# Tuning a minibinder against a helix-turn-helix regulator

The starting design is a helical minibinder of 71 residues, set against a helix-turn-helix transcriptional regulator. Every structure here, and every effect on binding, is a computed prediction rather than a measurement.

Target sequence: MPPDDLPPWIQQHRWAVGQRLRTLRLDKGLTQMQLGARAGIDNKTISRIENGRYPTSIDQIARLARALDVPSFRLFHDCDP

Starting design: MEEELKRVIKLIQTGTEEGKRRGRELADEILRLYNRLRAEGKPEYAETLEFLSIAYFTIQGELWKAEKRNS

The predicted pose of the binder on its target:
Amino acid sequence: MPPDDLPPWIQQHRWAVGQRLRTLRLDKGLTQMQLGARAGIDNKTISRIENGRYPTSIDQIARLARALDVPSFRLFHDCDP
Amino acid sequence: MEEELKRVIKLIQTGTEEGKRRGRELADEILRLYNRLRAEGKPEYAETLEFLSIAYFTIQGELWKAEKRNS
């Protein structure tokens, strides 16, 4: 059963992924709805991911990275430019 | 598992082919376990599934860095 309170490291991870997703989405000039359409993820879920309120999954991250045309690690690491 | 993850990450960071191979092997093992637990669908696995997802992408990021240094 998932805990009511998230461990801090999971919450920090979700926020980081969300911030990176938002940055990459805006850099590509996409709305949340447009990104969702490309990734097969509804726009409410995109919003939750960007705000750190949705669980991380391998499947979801792979879809988002493909939709953004970036390697998936761009959502998990601060990569050098 | 956390200790193994840390050891393998350090191996990947050395940039050696052995370290990268160990990293790819661990990532594959993590993906297989992730898929098995997800298919079982038990709510008590939620934190484990998210840990596995984070670990998987951490390894992939370290592999990418190591490949870029060697290219």

The binder meets the target mainly through its third helix. Binder E47, F51 and I54 lie along the target stretch containing P7, W9, I10 and H13, while binder E50 forms a salt bridge with target R14. Further along, binder F57 sits among target I58, I61, S72 and F76, and binder W64 rests on target F73. The binder's second helix contributes L31 and Y34, both against target I58.

## 1. Y34->K/P43->L/E50->S

With Y34->K/P43->L/E50->S, predicted affinity decreases sharply. In the starting design, binder Y34 covers target I58, binder E50 pairs with target R14 and hydrogen-bonds to target T56, and binder P43 has no lasting contact. The variant has no reliable placement. Losing an aromatic ring and a salt bridge could both hurt, but the three mutations cannot be judged separately.

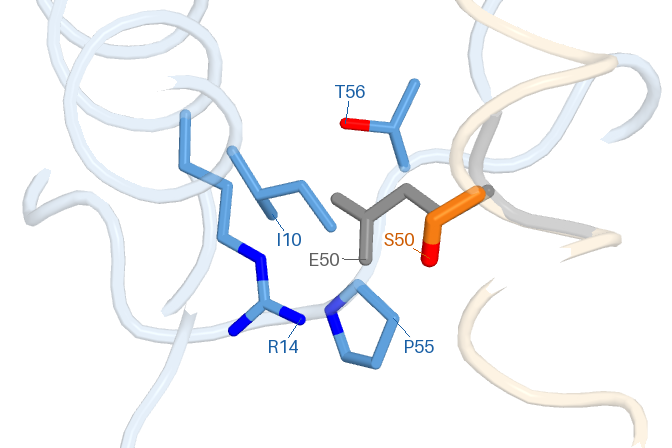
E50->S laid onto the earlier pose, with the old side chain gray, the new one orange, and target I10, R14, P55 and T56 blue. These views use one predicted model apiece and draw its polar contacts as dashes; some don't hold up in repeat predictions, and the text doesn't count them.

## 2. R38->D/A46->M/S53->T

R38->D/A46->M/S53->T is predicted to be neutral. Binder M46 reaches target I10, while binder D38 gives up the arginine's faint touch on target D59. Binder T53 meets target S57, I58 and F76, but lacks the serine's hydrogen bond to the I58 backbone. Gains and losses may cancel, and the starting design remains the current lead.

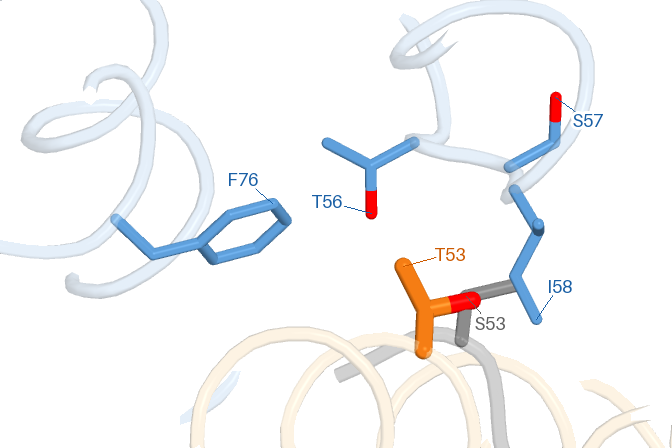
S53->T beside target T56, S57, I58 and F76.

## 3. E50->D

E50->D underperforms in silico. The original glutamate lies against target I10, P55 and T56 while pairing with R14, and with aspartate the binder's position becomes uncertain. The charge is unchanged but the side chain is one carbon shorter, which suggests that reach matters here.

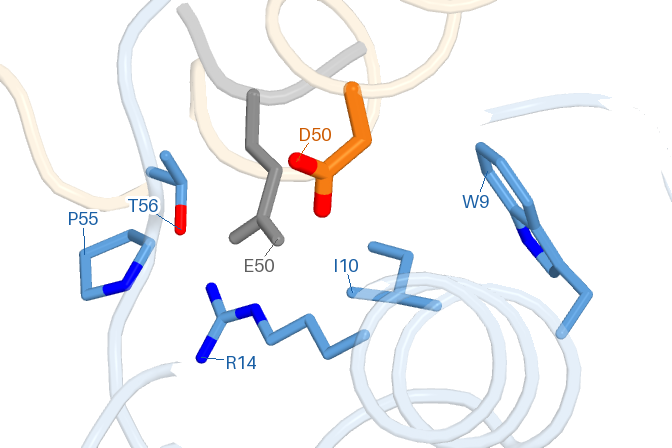
E50->D with target W9, I10, R14, P55 and T56.

## 4. Y34->L/S53->L/E62->Q

The Y34->L/S53->L/E62->Q variant is much less likely to bind, by the model. Binder Y34 and S53 both engage target I58 in the current lead, whereas binder E62 only grazes target H77. No dependable arrangement emerges after the change. Disturbing the surroundings of target I58 is a plausible cause, though no single mutation can be blamed.

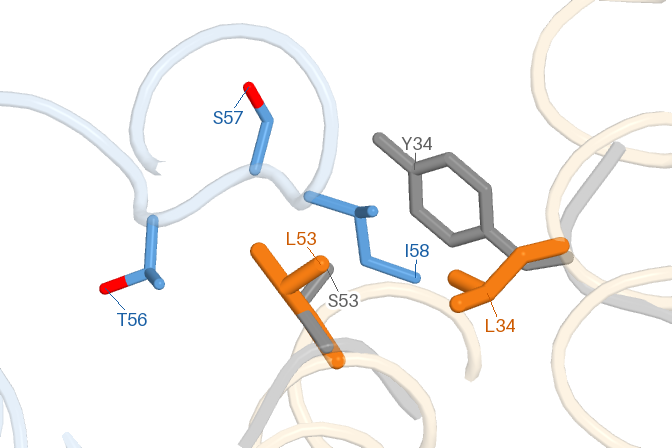
S53->L and Y34->L laid onto the earlier pose, near target T56, S57 and I58.

## 5. F51->G/I54->L/F57->S

F51->G/I54->L/F57->S is predicted to destabilize the complex severely. Binder F51 and I54 normally cover target W9, and binder F57 fits against target I58, I61 and F76. The variant cannot be placed with confidence. It removes two aromatic rings and puts a flexible glycine into a helix, so both lost nonpolar surface and a less stable helix may contribute.

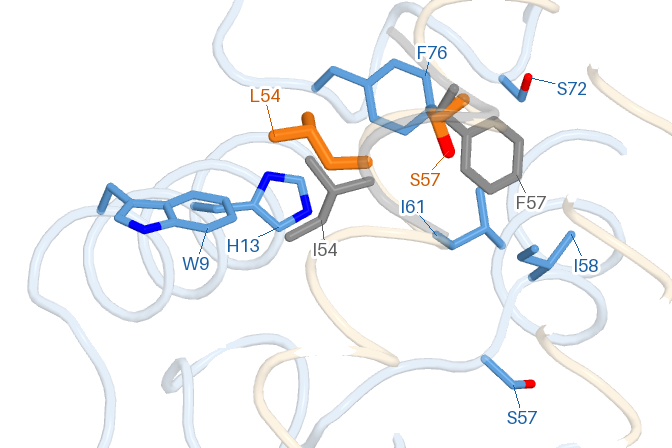
F57->S and I54->L among target W9, H13, I58, I61 and F76.

## 6. S53->W

S53->W is predicted to be strongly deleterious. The small serine tucks against target T56 and S57 and hydrogen-bonds to the backbone of target I58. With tryptophan there, the model finds no convincing complex. A position this close to the target's main chain probably has no room for a double ring.

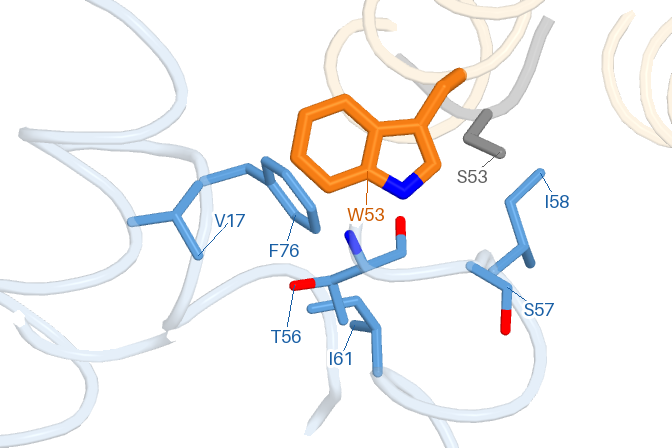
S53->W with target V17, T56, S57, I58, I61 and F76.

## 7. L31->S

Predicted affinity decreases with L31->S. The leucine leans on target I58 from the binder's second helix, and the serine variant has no well-defined binding position. A short polar side chain is presumably poor cover for an isoleucine, and it may also support the helix less well.

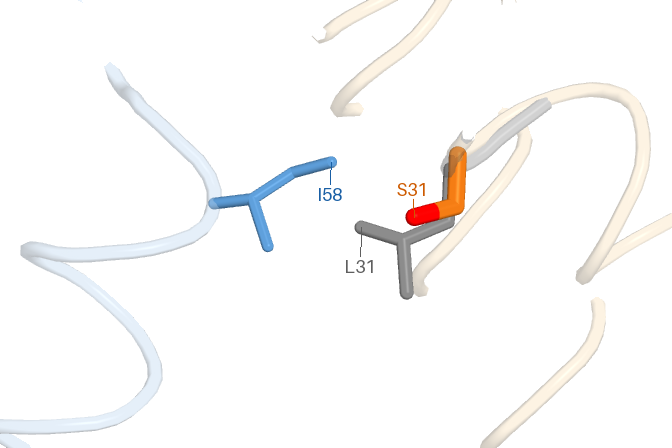
L31->S next to target I58.

## 8. F51->Y

F51->Y leaves predicted affinity about where it was. Both rings rest against target W9, so the added hydroxyl appears to be tolerated without offering anything useful. The mutation is not kept, and the starting design is still the current lead.

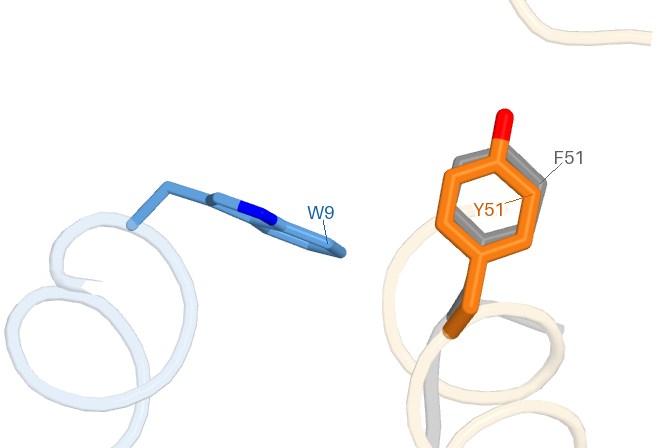
F51->Y beside target W9.

## 9. G61->Y

G61->Y outperforms the current lead in silico and is carried forward. Glycine only brushes target F73 and H77, whereas tyrosine lies against both and extends to target C79. The ring probably fills space that glycine leaves empty.

The binder also shifts. Its Y34 and R38 now meet target S57, and its E50 gains target W9 while losing target P55 and the hydrogen bonds to target T56. The benefit may reflect this new seating as well as the ring itself.

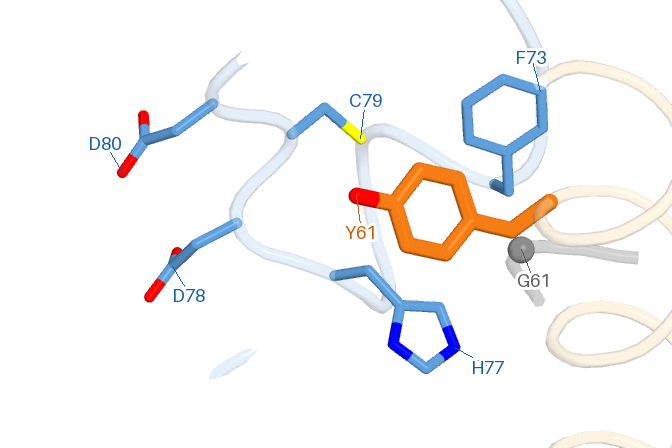
G61->Y with target F73, H77, D78, C79 and D80.

## 10. Y34->T/R38->N/F57->W

Y34->T/R38->N/F57->W makes the design far less likely to bind, by the model. In the current lead, binder Y34 and R38 touch target S57, Y34 also hydrogen-bonds to the backbone of target I58, and binder F57 nestles among target I58, I61, F73 and F76. The variant yields no trustworthy structure of the complex. The shorter side chains may fall out of reach, or tryptophan may crowd a site that suits phenylalanine.

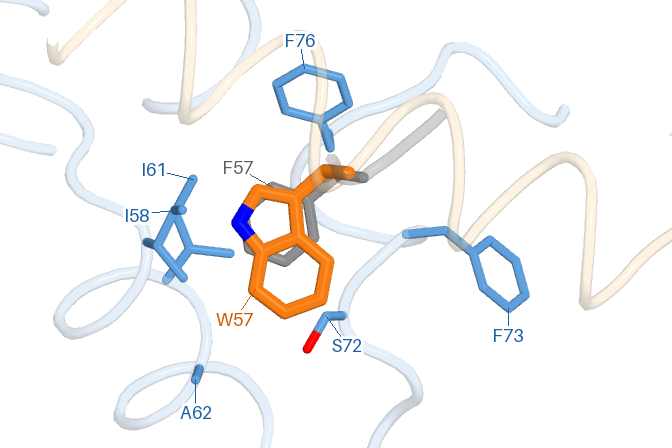
F57->W among target I58, I61, A62, S72, F73 and F76.

## 11. I54->N

I54->N is predicted to destabilize the complex. Isoleucine spans target H13 and F76, but asparagine keeps only H13, and nearby binder F57 loses touch with target F73. A polar amide is likely a poor substitute for hydrocarbon beside these rings.

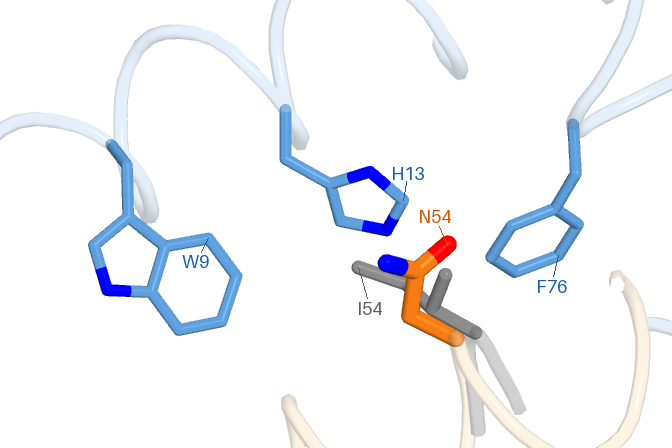
I54->N with target W9, H13 and F76.

## 12. S53->I

S53->I performs on a par with the current lead in silico. Isoleucine contacts target I58 and F76, just as serine does in the shifted pose. Binder Y61 gains a hydrogen bond to the backbone of target D78 and binder W64 reaches target C79, but binder I54 loses target F76. The trade appears even, and the variant is set aside.

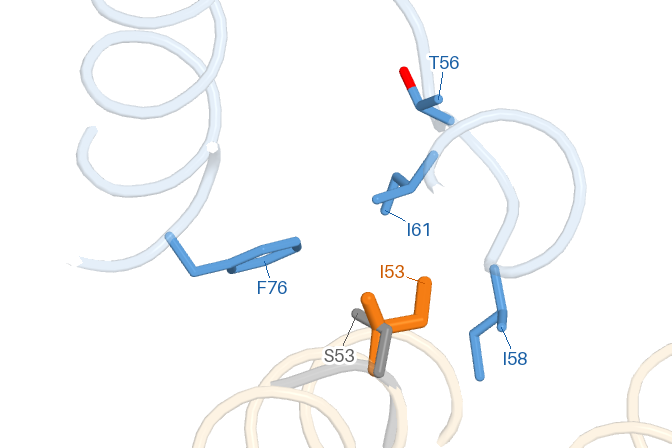
S53->I beside target T56, I58, I61 and F76.

## 13. Y56->I

Y56->I is predicted to be deleterious. The tyrosine lies against target I58, which the new isoleucine scarcely reaches. Binder L31 also loses that residue, and binder Y34 and R38 lose target S57. A new hydrogen bond from binder Y61 to the backbone of target D78 does not compensate. The ring at binder position 56 may help keep the second helix seated.

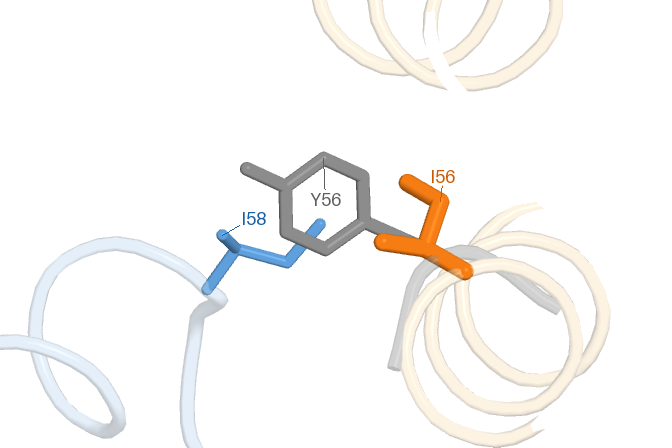
Y56->I next to target I58.

## 14. K20->M

With K20->M, predicted affinity is essentially unchanged. Neither lysine nor methionine makes a consistent target contact from this spot on the binder's second helix. Binder Y34 slips off target S57 at no evident cost, and the current lead stays as it is.

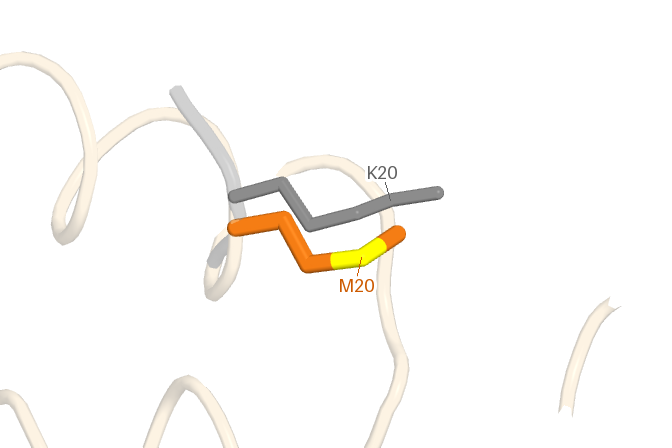
K20->M, with no target residue close enough to be drawn.

## 15. R38->D/A46->M/S53->I

Predicted affinity increases greatly with R38->D/A46->M/S53->I, and this variant becomes the current lead. Binder M46 lies across target P7 and I10, nonpolar surface that alanine did not engage. Binder I53 keeps target I58 and F76, while binder D38 lets go of target S57. Elsewhere, binder E50 swaps its packing against target H13 for a hydrogen bond, binder W64 gains target C79, and binder I54 loses target F76.

The methionine is a tempting explanation, but R38->D and A46->M were neutral in variant 2, alongside binder T53 and G61. S53->I was also neutral alone. The gain seems to depend on the combination, perhaps including the shifted pose, and the contacts do not fully explain its size.

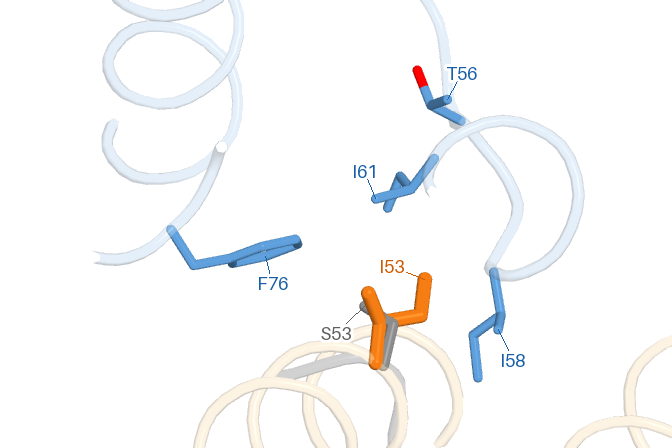
S53->I in this variant, with target T56, I58, I61 and F76.

## 16. Q60->D

Q60->D underperforms the current lead in silico. Glutamine rests against target F73, whereas aspartate only skims it. Binder F57 also loses that ring, and target C79 passes from binder W64 to binder Y61. A shorter, charged side chain probably makes a poor neighbor for the target's phenylalanine.

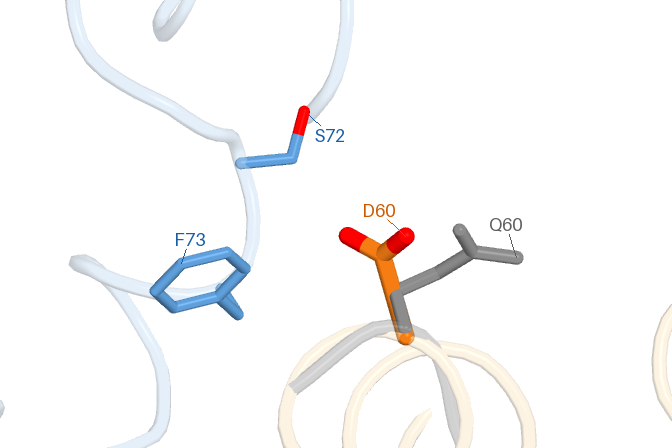
Q60->D beside target S72 and F73.

## What this target wants from a binder

The best design overall is variant 15, which carries R38->D/A46->M/S53->I/G61->Y. By the model, it is far more likely to bind than the starting design, and its interface is predicted with confidence.

Final design: MEEELKRVIKLIQTGTEEGKRRGRELADEILRLYNRLDAEGKPEYMETLEFLIIAYFTIQYELWKAEKRNS

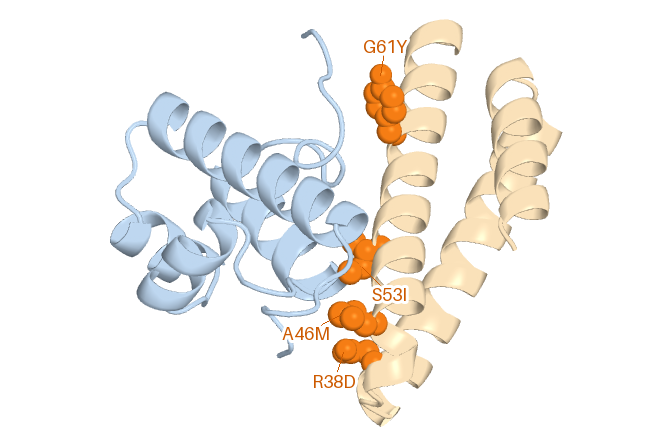
The whole final complex, with the target pale blue, the binder pale orange, and side chains that differ from the start as orange spheres.

The predictions favor a nonpolar collar around target I58, formed by binder L31, Y34, I53, Y56 and F57. Leucine does better than serine at binder position 31, and tyrosine better than isoleucine at 56. Binder Y34 and F57 look worth keeping, although they were only changed alongside other residues. Binder position 53 accepts serine, threonine or isoleucine.

Around target F73, H77 and C79, the predictions favor large rings, with tyrosine at binder position 61 beside W64, and the uncharged Q60 nearby. At the other end, they favor a full-length glutamate at binder position 50 to reach target R14, and a hydrophobic residue at binder position 54 against target H13. Phenylalanine and tyrosine serve equally at binder position 51. Binder M46, over target P7 and I10, is favored as part of a set with binder D38 and I53.

The changes to avoid, by these predictions, are shortening binder E50, forcing tryptophan into position 53, and placing small polar or charged side chains against the target's nonpolar surface.